Fitting a helical minibinder to an NADH-quinone oxidoreductase

A surface built largely from loops poses a mixed chemical problem. Its nonpolar side chains favor burial, but its charges and exposed backbone groups need partners if they are to give up their water. The target here was such a surface on an NADH-quinone oxidoreductase, or possibly one domain of it, from a candidate division Zixibacteria bacterium.

Target sequence: MQNEQLVSQLVEKFGAQAEKVELNPAQPALVVDKSILVEFLKQIKEDENFKIDYLSCISAVDYLENGMEMNYHLCSIELRYKLTVKVKLDREKPEVPTIREIHPGADWHEREAWELFGIDIKGHPNLKTLLLPEDWKDGWPMRRDWEGNDDFVKMPEF

Starting binder, 66 residues: SPEEEDLAQHEEGIVILPEPMAMYMIAKENGMLKELIKELYRLLIKYRGNKHAIIAISIILNKAMR

Co-folded model of the target and the binder:
Amino acid sequence: MQNEQLVSQLVEKFGAQAEKVELNPAQPALVVDKSILVEFLKQIKEDENFKIDYLSCISAVDYLENGMEMNYHLCSIELRYKLTVKVKLDREKPEVPTIREIHPGADWHEREAWELFGIDIKGHPNLKTLLLPEDWKDGWPMRRDWEGNDDFVKMPEF
Amino acid sequence: SPEEEDLAQHEEGIVILPEPMAMYMIAKENGMLKELIKELYRLLIKYRGNKHAIIAISIILNKAMR
Repeated sequence: MQNEQLVSQLVEKFGAQAEKVELNPAQPALVVDKSILVEFLKQIKEDENFKIDYLSCISAVDYLENGMEMNYHLCSIELRYKLTVKVKLDREKPEVPTIREIHPGADWHEREAWELFGIDIKGHPNLKTLLLPEDWKDGWPMRRDWEGNDDFVKMPEF
Repeated sequence: SPEEEDLAQHEEGIVILPEPMAMYMIAKENGMLKELIKELYRLLIKYRGNKHAIIAISIILNKAMR
């Protein structure tokens, strides 16, 4: 089954809860509501027609007044599918459920998204910093409106 | 380019550091922190006009220097 047919079949199966994104046909993407995220990932992992069983990485995007977005970059090792699952978030209260029970490799990617963007990973057992100091209290550095910290931000010399 | 991966295209206006903890852990576990620090300073120069790239690189640099 080719990637374009993959997205079409997923949209048919999940109906209004999944929306096709037409940005890059070589990397098909879907927008999925956060309320069905965990069940969606479980079903596409366990379904013999999809076998989306590998999480490559998680990325987050801050669109300022247009909200935030979590991106789960997935593939099927056996069937060679690639799929990006996107979850739109409210910027004032950005929350997603943890997916660690479906993809254990998500654990520290989720902590990374939390510490850098301030996205609350609901149900994560250990939200503490990975890259930032343990006593960090200067906000969420990867947010587009972060004002910076002169002692922390390195400036290149000319 | 139009053939760039969907991730890169979606992050065009916002720099998202691809797997910063992986970069650090690979360097640390291989005894290559000095080399990582050198590369990160080179990247600071390369991306000096990009505020979010500078912030992302700084995050890894601060971790590696501690």

All structures were modelled, and every effect on binding was calculated rather than measured. A script chose the mutations and applied them to the template, the best design so far. Mutated residues belong to the binder; residues numbered above 66 belong to the target, and lower-numbered target residues are identified as such. Initially, the binder's first helix lay against Glu112 and Leu131, while its third ran past Met142, Phe152 and Lys154.

The first trial, M65E, replaced a third-helix methionine that had no lasting contact with the target. The result was a predicted gain, and the variant became the template. Glu65 formed a salt bridge with Lys154, probably turning an idle position into a useful partner for that positive charge.

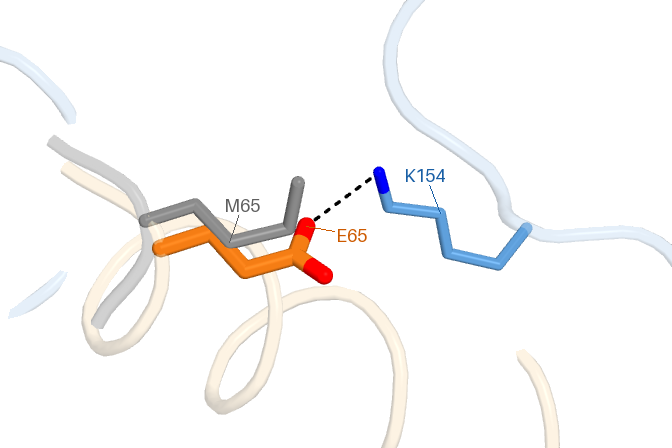
M65E near target Lys154, with the old side chain gray, the new one orange and target residues blue, as in all close-ups. These views use one predicted model apiece and draw its polar contacts as dashes; the discussion ignores those that don't recur across predictions.

In L61D + N62L + R66L, Leu61 had rested against Lys154, Asn62 had hydrogen-bonded to the Phe152 backbone, and Arg66 had bonded to the Leu131 backbone beside Pro133. A large predicted loss followed, with no reliable binding geometry. Leucine side chains cannot form those bonds, and aspartate offers little nonpolar surface, so any of the changes could have contributed.

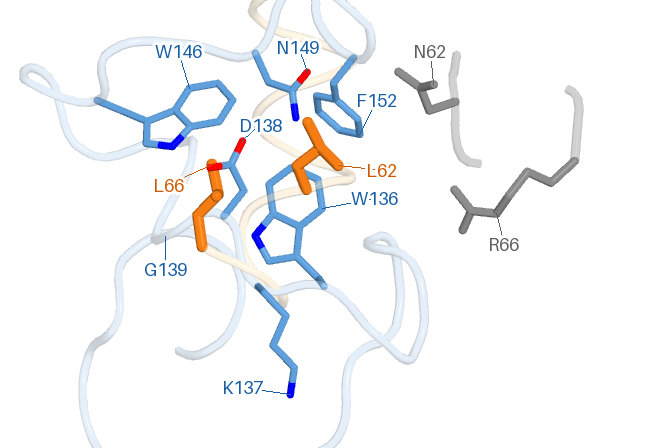
N62L and R66L, laid onto the template's pose, near target Trp136, Trp146 and Phe152.

R48L + I54V altered a loop arginine that grazed Pro156 and Phe158 and a third-helix isoleucine that lay against Pro156. The pair brought a large predicted loss, and the binder could not be placed with confidence. Shortening both side chains may have weakened this edge of the interface.

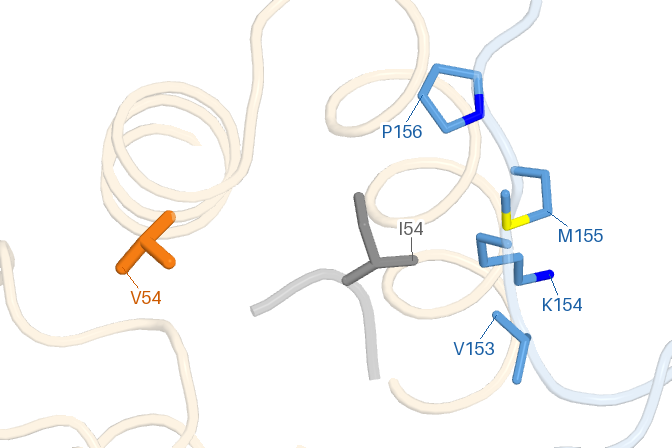
I54V, laid onto the template's pose, near target Val153, Lys154, Met155 and Pro156.

Next came S1G + P18K + I55T. Neither the terminal Ser1 nor Pro18 in the first helix had held a contact, whereas Ile55 touched Pro141 and Trp146. A predicted gain made this the template. Gly1 stayed free, Lys18 reached the target's Cys57, and Thr55 kept the isoleucine's partners. Removing a helical proline may have helped, though its effect was not isolated.

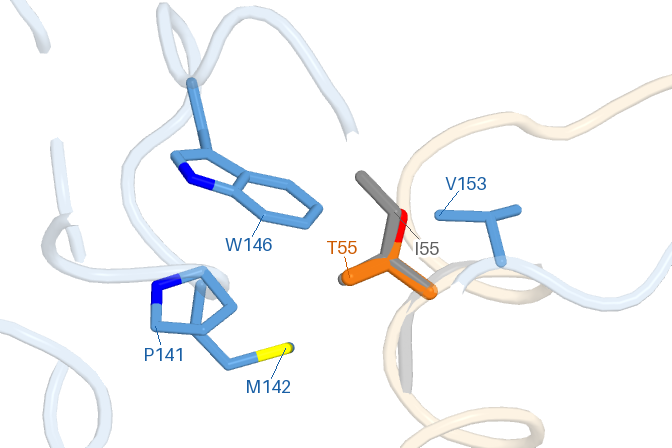
I55T among target Pro141, Met142, Trp146 and Val153.

A56Y + E65S changed an alanine facing Met142 and the glutamate paired with Lys154. This gave a predicted loss. Tyr56 still touched Met142, but Ser65 found no partner, and the binder shifted, drawing Leu44 and Leu61 off Lys154. The missing salt bridge and the bulkier ring were both plausible causes.

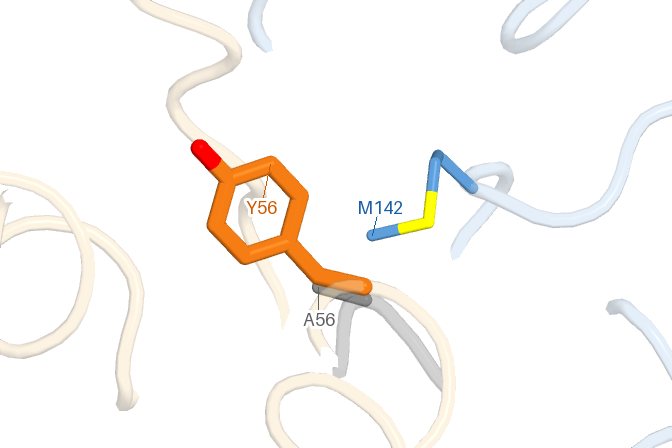
A56Y beside target Met142.

R48F + I54L involved Arg48, now brushing Pro156, and Ile54, lightly touching Val153, Lys154 and Met155. The predicted loss was large, and no dependable pose emerged. Such faint contacts did not explain it; these residues may instead have supported the binder's own shape.

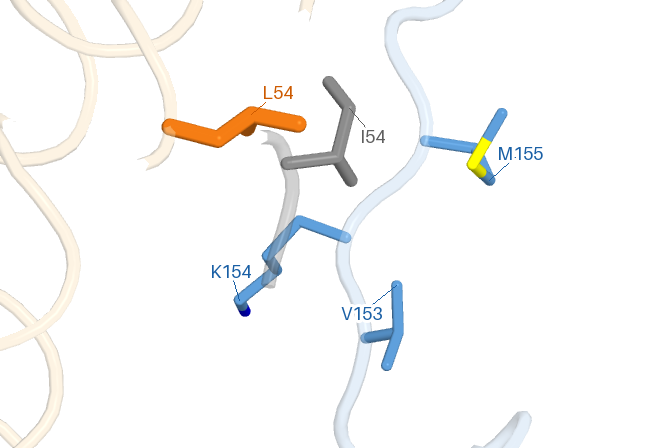
I54L, laid onto the template's pose, beside target Val153, Lys154 and Met155.

In E12M + L44F + T55N, Glu12 had been free of the target, Leu44 in the second helix had touched Lys154, and Thr55 had met Pro141 and Trp146. The variant showed a large predicted loss and no trustworthy pose. Phenylalanine may have crowded its site, or asparagine may have lacked the nonpolar surface that threonine's methyl group supplied.

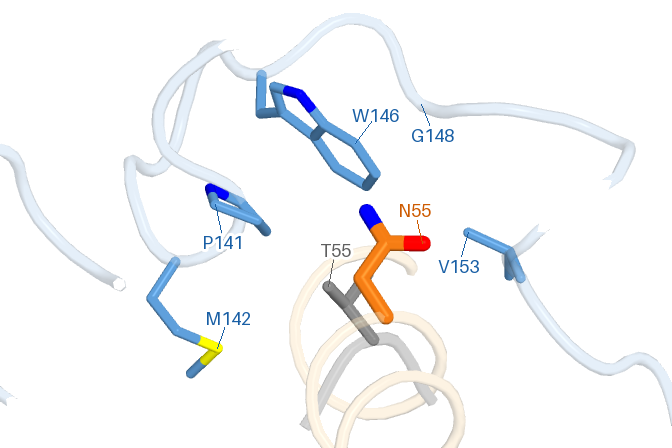
T55N, laid onto the template's pose, near target Pro141, Met142 and Trp146.

Y41D + H52Y exchanged a second-helix tyrosine that skimmed Lys154 and a third-helix histidine that touched Met142 and bonded to its backbone. A large predicted gain resulted, and both mutations entered the template. Asp41 made no stable contact, while Tyr52 lay against Arg144 and hydrogen-bonded to its backbone. The first helix also engaged Arg144, through salt bridges from Glu3 and Asp6 and packing by Leu7, as Glu19 and Pro20 left the target. Surrounding the arginine with complementary charge and nonpolar surface probably outweighed those departures.

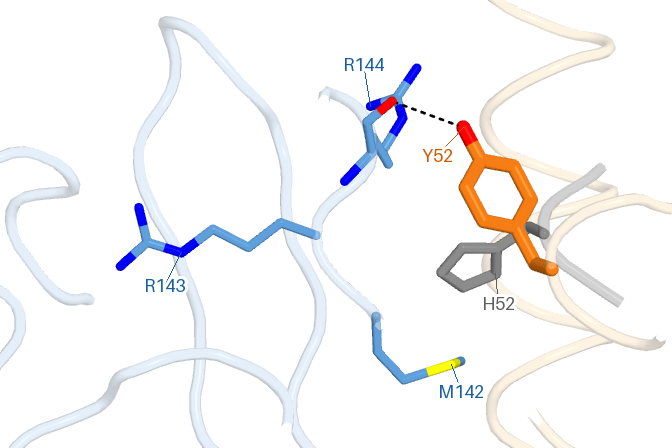
H52Y beside target Met142, Arg143 and Arg144.

E11D + S58A shortened Glu11, which just reached the target's Tyr63, and Ser58, which nestled against Val153 and Lys154 and bonded to the latter's backbone. The outcome was a large predicted loss, with the pose left uncertain. Removal of the serine hydroxyl was the likelier cause, since a covered backbone group needs a polar partner.

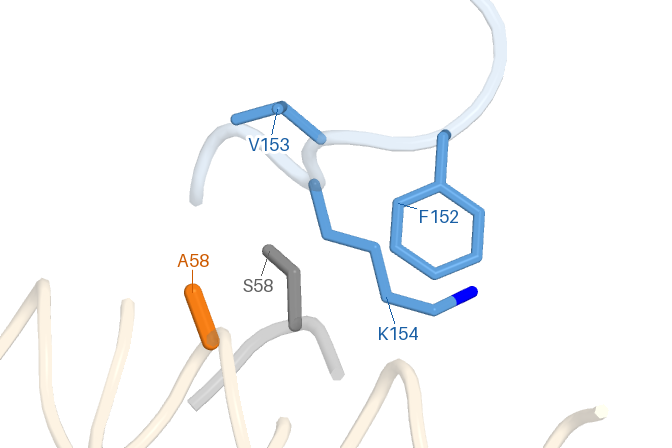
S58A, laid onto the template's pose, near target Phe152, Val153 and Lys154.

Before E3Q + L7N + I59V, Glu3 paired with Arg144, Leu7 touched Arg144 and the target's Tyr63, and Ile59 sat among Leu116, Leu131, Leu132, Met142 and Phe152. Together the mutations produced a predicted loss. Asn7 hydrogen-bonded to Arg144, but Gln3 only grazed it, Tyr52 lost its backbone bond, and Val59 fell short of Met142. The new bond apparently could not repay the lost charge pairing and packing.

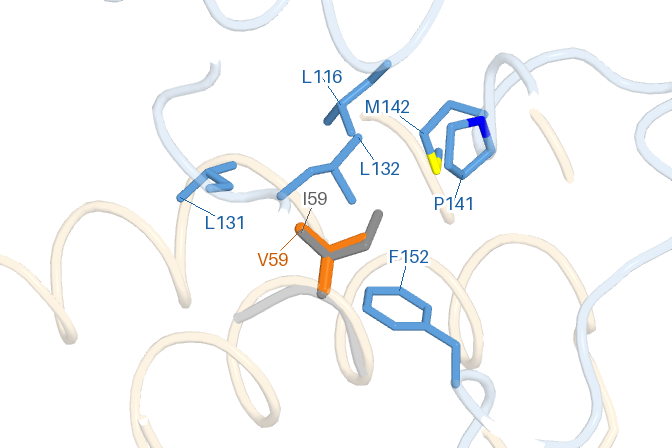
I59V among target Leu116, Leu131, Leu132, Met142 and Phe152.

E3R + E11A + Y52F changed two partners of Arg144, Glu3 and Tyr52, and the glutamate brushing the target's Tyr63. Here the calculation returned a predicted loss. Arg3 paired instead with the target's Glu65, Ala11 touched nothing, and Phe52 stayed against Arg144 without the hydrogen bond. Weaker polar recognition of Arg144 was a reasonable explanation.

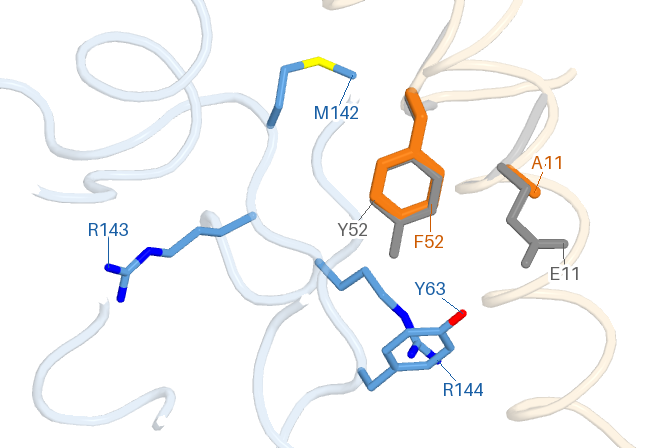
Y52F and E11A near target Tyr63, Met142, Arg143 and Arg144.

R42E reversed the charge of a second-helix residue with no persistent target contact. Predicted binding was essentially unchanged, and the template stood. Glu42 also stayed clear of the target, presumably too distant for its charge to matter.

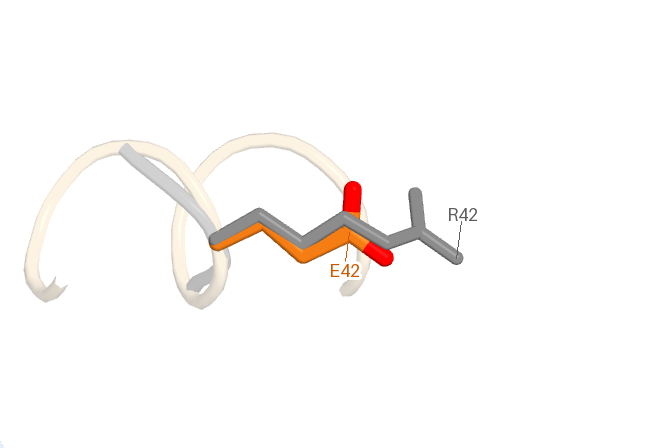
R42E, with no target residue close enough to be drawn.

E3Y + L44W put aromatic rings in place of Glu3, paired with Arg144, and Leu44, now against Pro156. The consequence was a large predicted loss. Trp44 spread over Lys154, Met155 and Pro156 and bonded to the Lys154 backbone, but Tyr3 found no partner. The binder shifted toward Glu112, and Asp6 and Leu7 left Arg144, a sacrifice that the new contacts apparently did not offset.

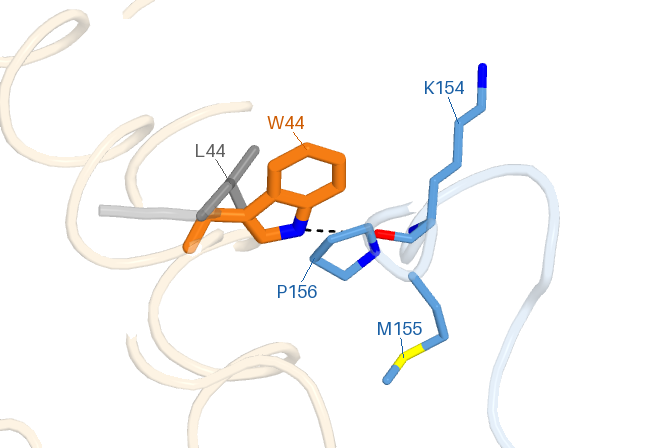
L44W against target Lys154, Met155 and Pro156.

K28H + R42E + G49D affected the first helix, the second helix and a loop, all at positions without sustained target contact. The combination yielded a predicted gain and became the template. None of the new residues engaged the target. Elsewhere Ile59 reached Pro141, while Tyr52's backbone bond and some packing by Leu17 and Thr55 lapsed. These contacts did not explain the gain, and R42E alone had been neutral.

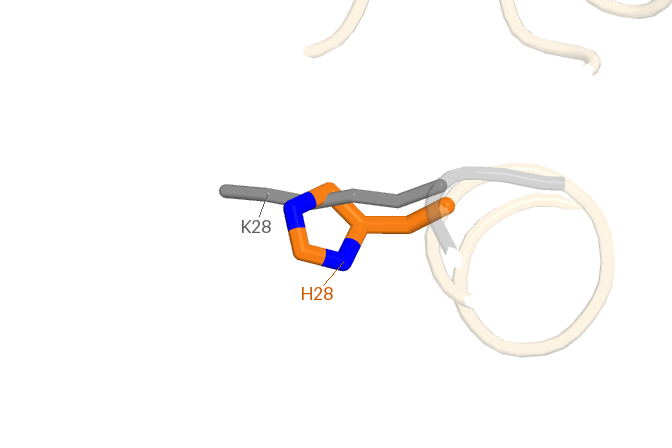
K28H, with no target residue near enough to be shown.

In L7M + T55R + S58N, Leu7 had touched Arg144 and the target's Tyr63, Thr55 had met Pro141 and Trp146, and Ser58 had bonded to the Lys154 backbone. A large predicted loss ensued. Arg55 added bonds to the Pro141 and Arg143 backbones, and Asn58 preserved the serine's bond. However, Met7 lost contact, binder His10 released the backbone of the target's Asp62, and Leu61 left Lys154. The larger side chains may have disturbed the overall fit.

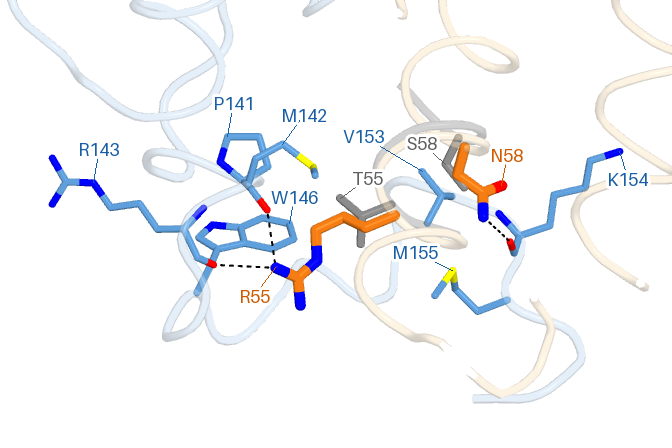
T55R and S58N near target Pro141, Arg143, Trp146 and Lys154.

Y52K + S58A replaced the ring against Arg144 and the serine that touched Val153 and bonded to the Lys154 backbone. This led to a large predicted loss without a credible pose. Lysine may have repelled Arg144, and S58A was again implicated, although it was never tried alone.

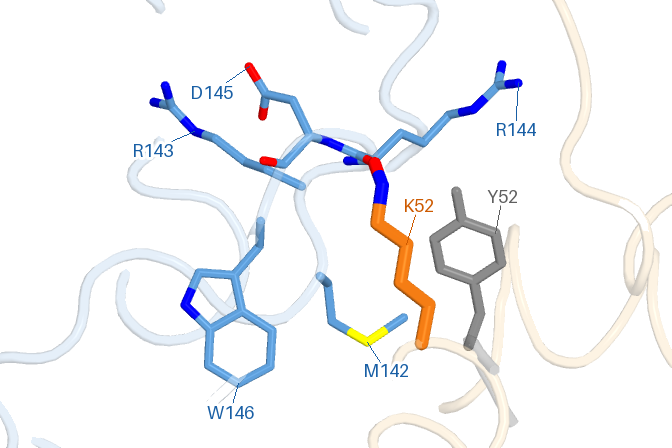
Y52K, laid onto the template's pose, near target Met142, Arg144 and Trp146.

K18M + P20G altered the first helix. Pro20 was by then free, while Lys18 paired with Glu112, bonded to the backbone of the target's Ile58 and touched the target's Ser59. The pair gave a predicted gain and was carried forward. Gly20 made no contact, Met18 lay against the target's Cys57 and Ser59, Leu17 reached Leu116 and Met142, and Ile59 traded Pro141 for Met142. Better nonpolar packing, perhaps aided by removing the proline, seemed to outweigh the lysine's polar bonds.

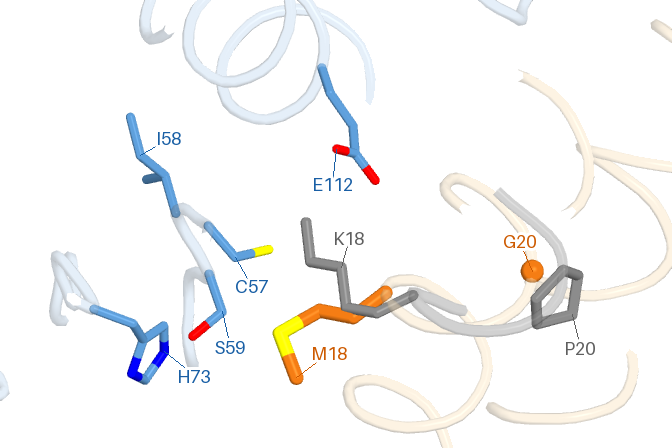
K18M and P20G near target Cys57, Ile58, Ser59 and Glu112.

L7Y + A56G + N62D changed the leucine against Arg144 and the target's Tyr63, the alanine against Met142, and the asparagine bonded to the Phe152 backbone. The variant registered a predicted loss. Tyr7 kept its partners and added a hydrogen bond to the target's Tyr63, but Gly56 scarcely reached Met142, and Ile59 left it. Asp62 lost the backbone bond, probably because a carboxylate cannot donate one.

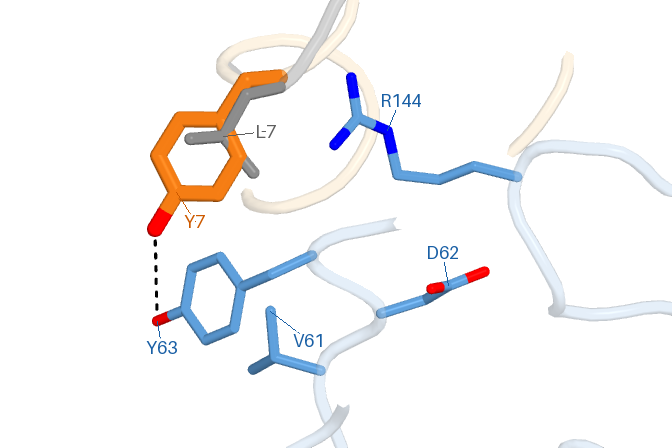
L7Y near target Val61, Asp62, Tyr63 and Arg144.

The best design overall came from the K18M + P20G trial. It showed a large predicted gain over the start and a confidently modelled interface, with Tyr52's backbone bond restored.

Final binder: GPEEEDLAQHEEGIVILMEGMAMYMIAHENGMLKELIKELDELLIKYRDNKYAITAISIILNKAER

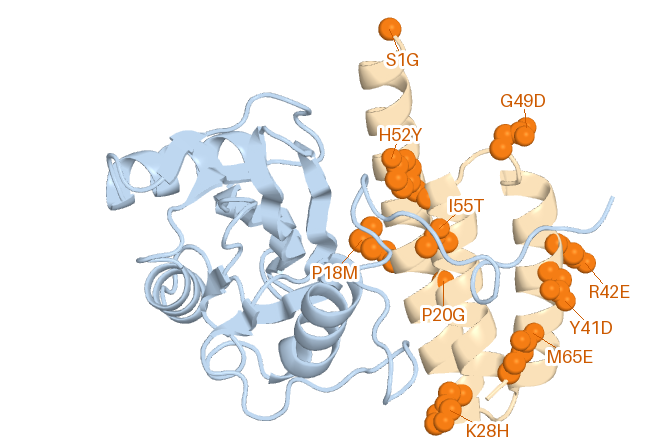
The whole final complex, with the target pale blue, the binder pale orange and side chains that differ from the start as orange spheres.

The predictions favored a nonpolar center ringed by specific polar partners, although most mutations were judged only in combination. Binder Ile59 filled the hollow around Leu116, Leu131, Met142 and Phe152, supported by Leu17, Met21 and compact residues at 55 and 56, while Met18 covered the target's Cys57 and Ser59. Arg144 was best served by acidic residues at binder positions 3 and 6, leucine at 7 and tyrosine at 52, although the Glu3 bridge was absent from the final model. Lys154 favored glutamate at 65. Exposed target backbone was met by the hydrogen-bonding groups of binder His10, Ser58, Asn62, Lys63 and Arg66.

The predictions disfavored variants that removed backbone-bonding groups at 58, 62 or 66, put positive charge near Arg144, trimmed Ile59, added bulk at 44, 55 or 56, or changed Arg48 and Ile54 together. New local contacts tended not to pay when established ones were lost around Arg144 or Lys154.